Antibody Fv design against a DUF1292 domain-containing protein from Bacillales

Target sequence: MSIPLELDGAKVLKYTKNDTTKQLSLMVFEEEDGSTNEVPITALAIAQYDKDDRYYLFLCDQDWEVQNDYLLDSIEECISFAEDFGIFNEDWSER

Starting Fv, with heavy (HC) and light (LC) chains each numbered sequentially: VH: QVQLVQSGAEVRKPGASVKVSCKASGDISRNNAISWVRQAPGQGLEWMGSIMMMFGVTAYAQKFQGRVTITADESTSTAYMELSSLRSEDTAIYYCARRDFDLNGMDSWGKGTLVTVSS VL: DIQMTQSPSTLSASIGDRVTITCRASEGVLSLVAWYQQKPGKAPKLLIYKAGNLASGAPSRFSGSGSGTDFTLTISSLQPDDFATYYCQQSYSKPLTFGGGTKLEIK

Predicted structure:
């Protein structure tokens, strides 16, 4: 599955394989009627907005839709933080 | 802030398992992980692993891989650490601590749970 | 695993002294080092995060510095409440690892 050039308007710098058979985590959202909606997270990406000197770590679903994010000071910190999701240095691809 | 309340002291024989609980007094956010850190008598601190409760994602120190299982019940804001195949050298105080990712530090700690492993 | 070598292991000092404790990482850890204070029978308490930032509720006499591999914790004027064991900890790479500790004793 090809990653878009941008995610949520930010330029993608690094990304992981988006493997729909391997779930990194599960996002749970509460709907207006009180029911819940579960969205598997299957990939991570590191992206940067134009004119921003910080970096987003994006948590993406199988369609590369951003479901959650973290804002960090450097690419190295994004890579460090991704270890909490079982993503290690060798899992990253350059754009 | 967050208060972490741990279950009481445990005594076990070698080969048994123990499960320690850690209840958070408030919501644990996506910026937090609950970590488990142990301290043997007179010794330093040793990180065992963690769970991001919101995501259900765990990480383990390789030393404990296969013997430790960290779980959580988000509805009760409670994390659990289960250590199996206990040995006498597992006698320690087991702490849970909240790691805050903005700080990259453990800013709230439980009072610890003494686990004693003796024949 | 990244080893954190802390020194000295024991330090004796008097009230009012300036105290410095050091920690060296076996690999670069950026500035992702925290310092904790632990008193006997108590859980550790966060003092410094990201090498140089004072934690909420920590006294201003505590400061930290360093990046890469070499880190210091400084107490500018030692108070009676500061006699405890201090630990550094890196959070750059899993497993998270602590230094061996520095026991600060009254002289």
């Amino acid at each position: 599955m090809s990653i878009p050039l941008e995610l949520d308007g930010a330029k993608v710098l690094k990304y992981t394989k988006n493997d729909t058979t391997k779930q990194l985590s599960l996002m749970v959202f509460e709907e207006e009627d009180g029911s819940t909606n579960e969205v598997p997270i299957t990939a991570l990406a590191i992206a940067q907005y134009d004119k921003d000197d910080r970096y987003y770590l994006f948590l993406c679903d199988q369609d590369w839709e951003v479901q959650n994010d973290y804002l960090l000071d450097s690419i190295e910190e994004c890579i460090s933080f991704a270890e909490d999701f079982g993503i290690f240095n060798e899992d990253w691809s350059e754009r | 802030q967050v208060q972490l309340v741990q279950s009481g002291a445990e005594v076990r024989k070698p080969g048994a398992s123990v499960k320690v609980s850690c209840k958070a007094s408030g919501d644990i956010s996506r910026n937090n992980a609950i970590s488990w850190v142990r301290q043997a008598p007179g010794q330093g601190l040793e990180w065992m692993g963690s769970i991001m409760m919101m995501f259900g994602v765990t990480a383990y120190a390789q030393k404990f891989q296969g013997r430790v299982t960290i779980t959580a019940d988000e509805s009760t804001s409670t994390a659990y650490m289960e250590l199996s195949s206990l040995r006498s050298e597992d006698t320690a105080i087991y702490y849970c601590a909240r790691r805050d990712f903005d700080l990259n530090g453990m800013d709230s700690w439980g009072k610890g749970t003494l686990v004693t492993v003796s024949s | 695993d990244i080893q954190m070598t802390q020194s000295p292991s024991t330090l004796s000092a008097s009230i009012g002294d300036r105290v410095t404790i050091t920690c060296r990482a076996s690999e670069g850890v950026l500035s992702l080092v925290a310092w904790y204070q632990q008193k006997p029978g108590k859980a550790p308490k966060l003092l410094i995060y990201k090498a140089g930032n004072l934690a909420s509720g920590a006294p201003s006499r505590f400061s930290g510095s360093g990046s890469g591999t070499d880190f210091t914790l400084t107490i500018s004027s030692l108070q009676p409440d500061d006699f405890a064991t201090y630990y550094c900890q890196q959070s750059y790479s899993k497993p998270l690892t602590f230094g061996g500790g520095t026991k600060l004793e009254i002289k």

Every structure and binding outcome here comes from prediction, and none has been measured.

The first trial combines HC F55Y with LC Y92R and S93T. HC Phe55 rests on the target's Ser25, Met27, Leu59 and Phe85, LC Tyr92 on its Ser80, and LC Ser93 grazes its Glu83. With these in place, predicted engagement is worse, so the starting Fv remains the working design. HC Tyr55 adds hydrogen bonds to Asn68 and Tyr70, and LC Thr93 one to Glu83, while LC Arg92 stops packing on Ser80. Burying a hydroxyl may cost more than its bonds repay.

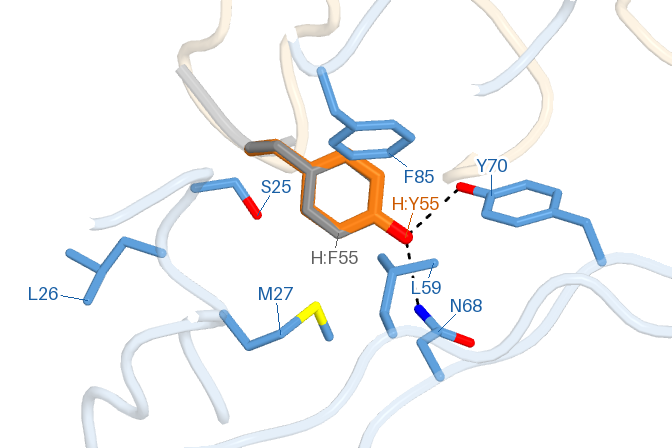
HC F55Y near target Met27, Asn68 and Tyr70, with old side chain gray, new orange and target residues blue. Only one of the repeated predictions is pictured each time, with dashes for its possible hydrogen bonds; some don't hold up in repeat predictions, and the text doesn't count them.

Trial 2 makes HC R30Y and F101K with LC S93H. HC Arg30 hydrogen-bonds to the target's 68–70 stretch, and HC Phe101 lies against Phe81 and Asp84. Here predicted binding holds steady, and nothing is adopted. HC Tyr30 has no lasting contact, HC Lys101 packs on Tyr70 and Phe81, and LC His93 bonds to and packs on Glu83. Gains and losses may cancel.

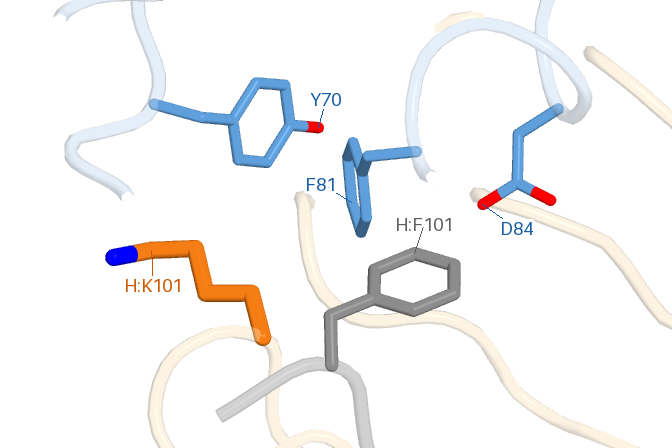
HC F101K beside target Tyr70, Phe81 and Asp84.

Trial 3 brings HC V57N and N104F with LC Y92F. HC Val57 touches Ser25 and Phe85, HC Asn104 has no stable partner, and LC Tyr92 meets Ser80. The variant is predicted to associate more readily and becomes the working design. HC Asn57 hydrogen-bonds to Ser25 and the Leu24 backbone, HC Phe104 packs on Glu77, and LC Phe92 keeps the backbone bond to Ser80. LC Lys50 also gains salt bridges to Asp73 and Glu77. An amide plausibly suits the polar groups of that target strand, though the credit is shared.

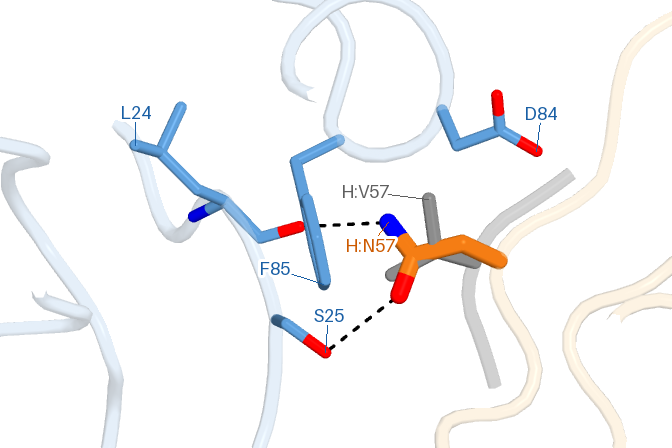
HC V57N beside target Leu24, Ser25 and Phe85.

Trial 4 tests HC R30V, F55Y, N57D and F101L. The outgoing residues contact Tyr70, the Met27/Leu59/Phe85 patch, Leu24/Ser25 and Phe81/Asp84, respectively. The model estimates greatly diminished binding, and the set is dropped. HC Leu101 keeps its partners, but HC Val30 loses contact, HC Tyr55 shifts to Gln23, and HC Asp57 only brushes residues 84–86. A carboxylate cannot donate hydrogen bonds as the amide can, which may help dislodge the loop.

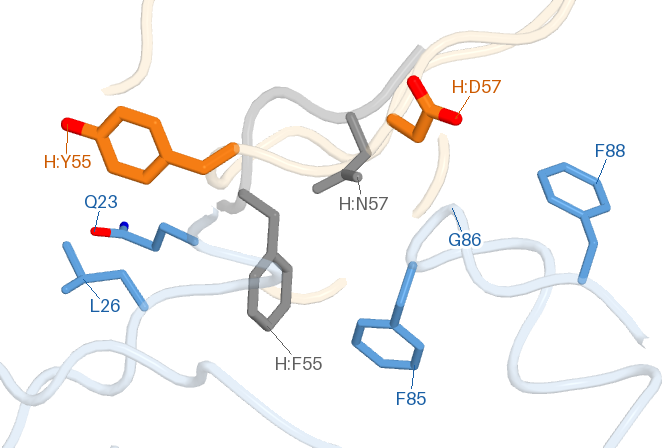
HC F55Y and N57D near target Gln23 and Phe85, with the old binder laid onto the new pose.

Trial 5 pairs HC N31D and F101Y with LC K94R. HC Asn31 skims Tyr70 and Phe81, HC Phe101 packs on Phe81 and Asp84, and LC Lys94 bonds to Glu83 and forms a salt bridge with Asp84. If these are made, binding is expected to be better, and all are carried forward. HC Asp31 packs on Tyr70, HC Tyr101 spans Tyr70, Leu72 and Phe81, and LC Arg94 preserves the salt bridge. Broader coverage of the target's hydrophobic side chains is a plausible reason.

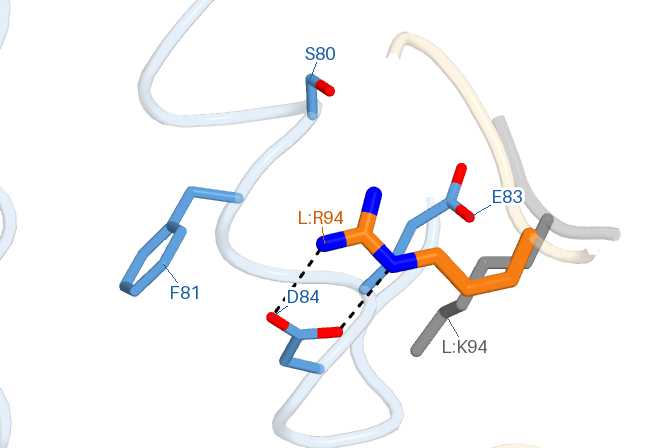
LC K94R beside target Ser80, Glu83 and Asp84.

Trial 6 introduces HC M52L and D100E with LC L30A and S93H. HC Met52 touches Asp84, HC Asp100 has no steady contact, LC Leu30 packs on Glu76, and LC Ser93 bonds to Glu83. The target is engaged better in the prediction, making this the working design. HC Leu52 reaches Phe81 and Phe85 as well as Asp84, and LC His93 adds packing on Glu83. LC Ala30 still meets Glu76, and HC Glu100 remains unengaged. Branched leucine may fit the two rings more snugly, although it is not tested alone.

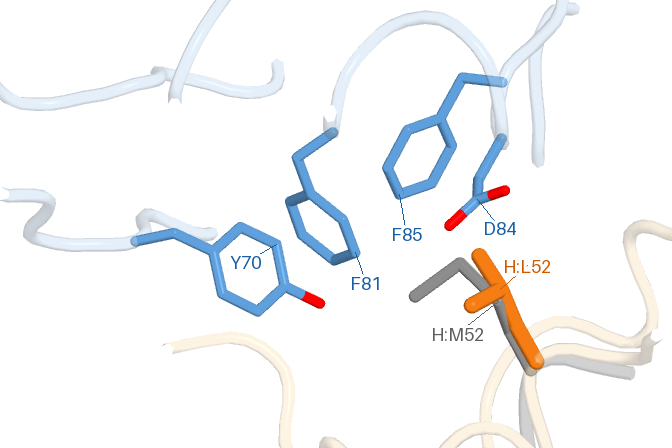
HC M52L among target Phe81, Asp84 and Phe85.

Trial 7 makes HC D31Y, L52I, R99A and F104D. HC Asp31 touches Tyr70, HC Leu52 the Phe81/Phe85 pair, and HC Phe104 Leu72 and Glu77, while HC Arg99 forms a salt bridge with Asp84. Here predicted binding falls sharply, and the variant is discarded. No reliable pose emerges, so new contacts cannot be read. Removing a positive charge and adding a negative one beside an acidic helix may be responsible.

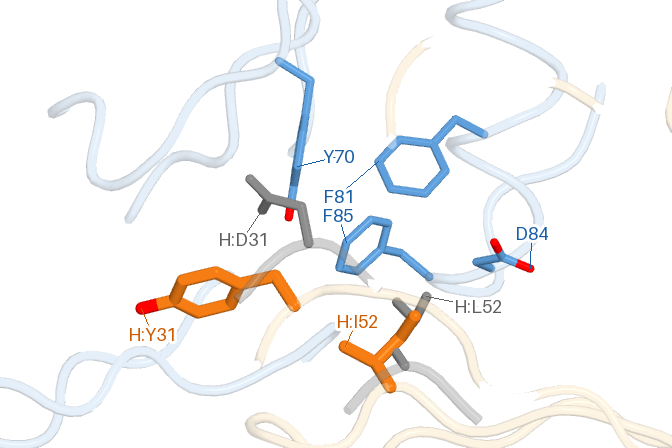
HC L52I and D31Y laid onto the earlier pose, near target Tyr70, Phe81 and Phe85.

Trial 8 combines HC R99N with LC K50N and S91G. HC Arg99 pairs with Asp84, LC Lys50 with Asp73 and Glu77, and the LC Ser91 backbone bonds to Ser80. The variant is predicted to associate far less readily and is set aside. The model cannot place it with confidence, perhaps because two charged anchors disappear together.

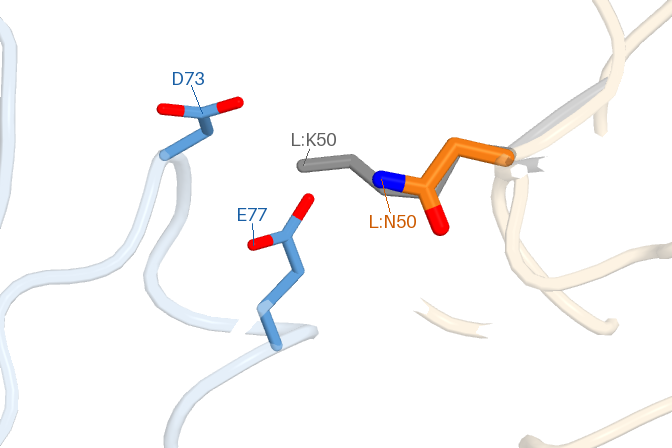
LC K50N laid onto the earlier pose, near target Asp73 and Glu77.

Trial 9 tests HC L52F and R99D with LC F92L and H93K. The old residues engage Phe81/Asp84/Phe85, Asp84, Glu76/Ser80 and Glu83, respectively. The model estimates diminished binding, so the working design stays. HC Phe52 trades Asp84 and Phe85 for Tyr70, HC Asp99 finds no partner, LC Leu92 keeps only its backbone bond, and LC Lys93 hardly reaches Glu83. The loss is probably spread along the target helix.

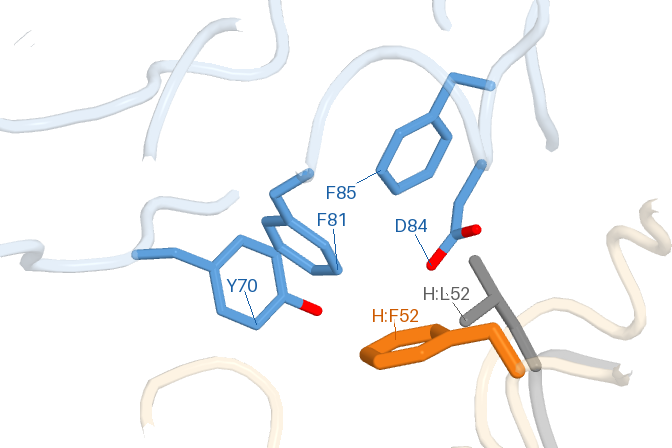
HC L52F among target Tyr70, Phe81 and Phe85.

Trial 10 makes LC K50E, S91D and F92Y. LC Lys50 bridges Asp73 and Glu77, LC Ser91 and Phe92 bond to Ser80 through their backbones, and the latter also packs on Glu76 and Ser80. If these are made, predicted binding is comparable, and none is kept. The backbone bonds and ring packing survive, but LC Glu50 faces like charges and HC Arg99 loses its salt bridge. The contacts do not explain this tolerance.

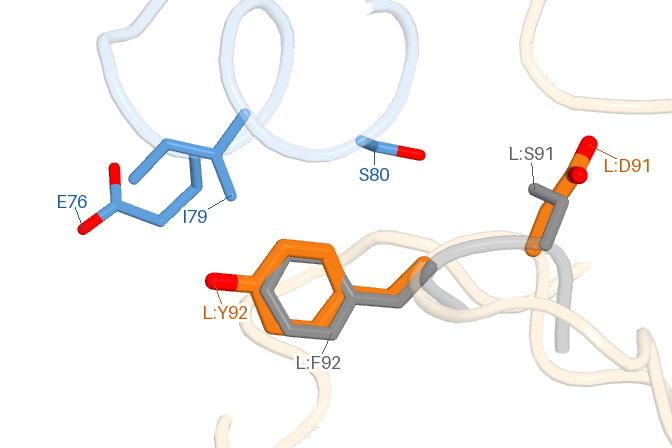
LC F92Y and S91D beside target Glu76 and Ser80.

Trial 11 brings HC N57D, Y101L and F104Y with LC R94N. HC Asn57 bonds to Leu24 and Ser25, HC Tyr101 and Phe104 together cover Tyr70, Leu72, Glu77 and Phe81, and LC Arg94 holds Ser80, Glu83 and Asp84. With these in place, modelled engagement is far worse, and they are dropped. HC Asp57 loses the Leu24 bond, HC Phe55 leaves Leu59 and Phe85, and LC Asn94 reduces the salt bridge to a hydrogen bond. HC Leu101 keeps its partners, while HC Tyr104 gives up Leu72 and bonds to the Glu77 backbone. As in trial 4, HC Asp57 may unsettle its loop, though HC Leu101 is also common to both.

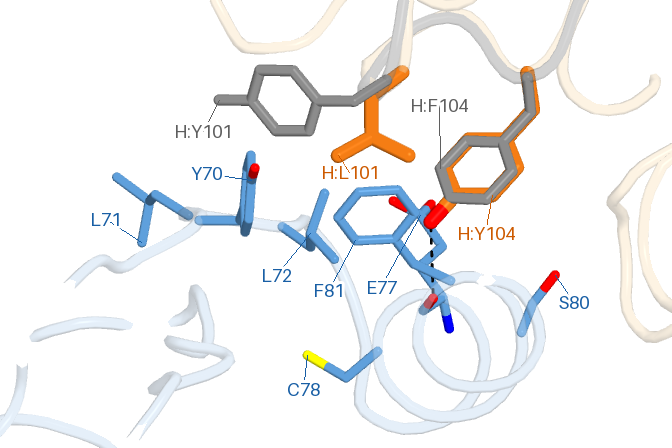
HC F104Y and Y101L near target Tyr70, Leu72, Glu77 and Phe81.

Trial 12 pairs HC S29D and A33T, at positions without steady contacts, with LC F92Y, whose ring lies on Glu76 and Ser80. Here computed binding stays level, and the working design is retained. HC Asp29 remains unengaged, HC Thr33 just brushes Phe81 and Asp84, and LC Tyr92 reproduces the old contacts. Its hydroxyl seems to matter little.

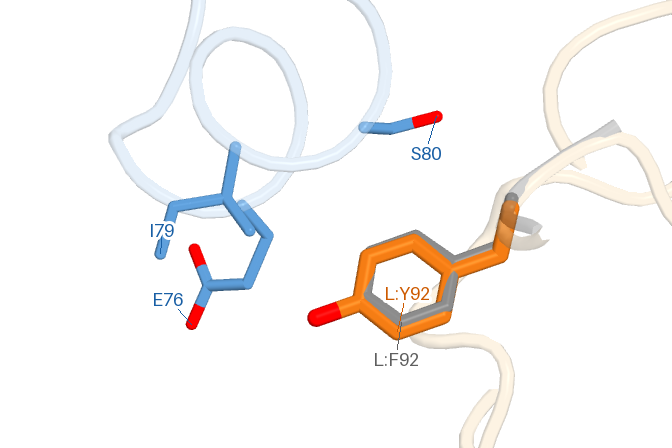
LC F92Y beside target Glu76, Ile79 and Ser80.

Trial 13 tests HC D31E with LC H93Y and R94Y. HC Asp31 packs on Tyr70, LC His93 bonds to Glu83, and LC Arg94 bridges Asp84. The variant is predicted to associate less readily and is not adopted. HC Glu31 keeps its contact, but LC Tyr93 scarcely meets Glu83, and LC Tyr94 offers Asp84 a hydrogen bond and packing without a charge. These acids probably prefer the earlier partners.

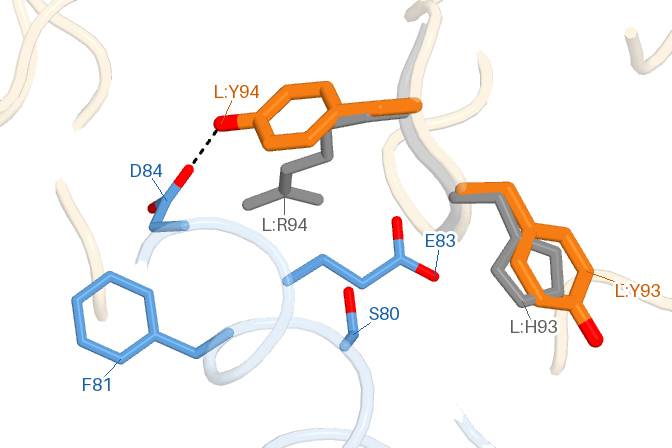
LC R94Y and H93Y beside target Glu83 and Asp84.

Trial 14 combines HC F55Y and Y101D with LC L32S and S91N. HC Phe55 sits on the Met27/Leu59/Phe85 patch, HC Tyr101 on Tyr70, Leu72 and Phe81, LC Leu32 on Glu77, and LC Ser91 bonds to Ser80. The model estimates diminished binding, leaving the working design unchanged. HC Tyr55 again bonds to Asn68 and Tyr70, but HC Asp101 retains only Tyr70, LC Ser32 loses contact, and LC Asn91 merely grazes Ser80. Lost packing likely outweighs the new bonds.

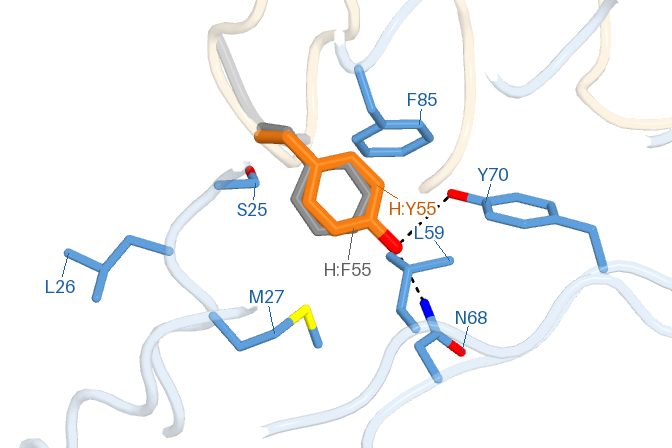
HC F55Y near target Met27, Asn68, Tyr70 and Phe85.

Trial 15 makes HC F55W and F104Y with LC R94E. HC Phe55 covers its hydrophobic patch, HC Phe104 touches Leu72 and Glu77, and LC Arg94 pairs with Asp84. If these are made, predicted binding is poorer, so they are not kept. HC Trp55 extends to Leu26, Ile41 and Asn68 and bonds to Tyr70, while HC Tyr104 again loses Leu72. LC Glu94 sits close to Glu83 and Asp84, and repulsion could mask any benefit from the larger ring.

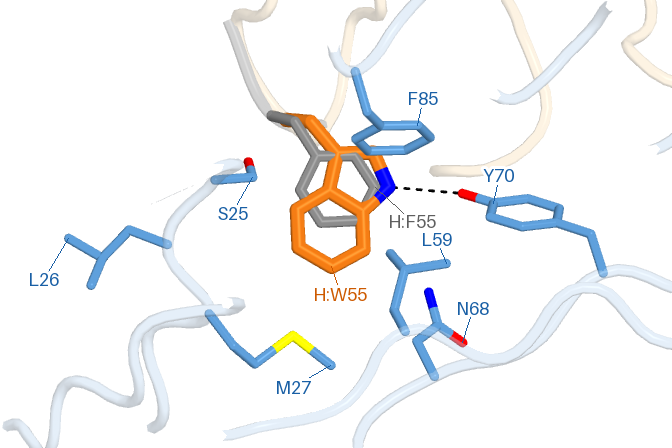
HC F55W among target Leu26, Met27, Leu59 and Tyr70.

The best design is that of trial 6, with a confidently modelled interface and far better predicted binding than the start. It carries HC N31D, M52L, V57N, D100E, F101Y and N104F, and LC L30A, Y92F, S93H and K94R.

Final sequence: VH: QVQLVQSGAEVRKPGASVKVSCKASGDISRDNAISWVRQAPGQGLEWMGSILMMFGNTAYAQKFQGRVTITADESTSTAYMELSSLRSEDTAIYYCARREYDLFGMDSWGKGTLVTVSS VL: DIQMTQSPSTLSASIGDRVTITCRASEGVASLVAWYQQKPGKAPKLLIYKAGNLASGAPSRFSGSGSGTDFTLTISSLQPDDFATYYCQQSFHRPLTFGGGTKLEIK

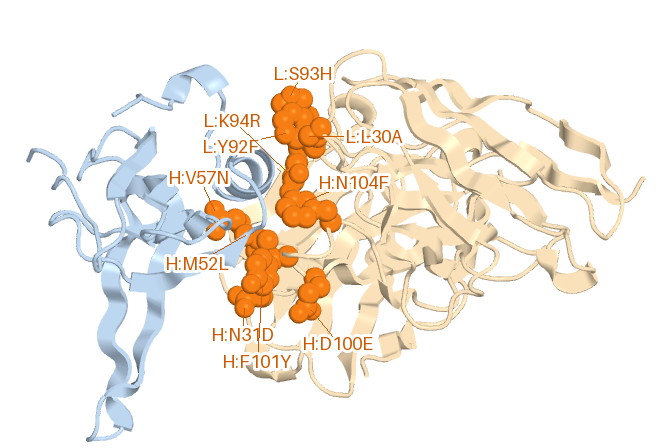
The final complex, with target pale blue, binder pale orange and side chains that differ from the start as orange spheres.

The predictions favor hydrophobic cover for the target's strands and helix phenylalanines: HC Phe55 on Met27, Leu59 and Phe85, HC Leu52 on Phe81 and Phe85, HC Tyr101 on Tyr70, Leu72 and Phe81, and HC Phe104 on Leu72 and Glu77. They favor a neutral amide at HC 57 for Leu24 and Ser25. Along the acidic helix, they prefer arginines at HC 99 and LC 94 for Asp84, histidine at LC 93 for Glu83, and either phenylalanine or tyrosine at LC 92 over Glu76 and Ser80. The salt bridges of LC Lys50 appear less essential.

The changes to avoid are aspartate at HC 57, replacement of either arginine, and tyrosine or tryptophan at HC 55, whose added contacts never accompany a predicted gain. Since every trial changes several residues, these preferences rest on combinations, and no single substitution's effect is established.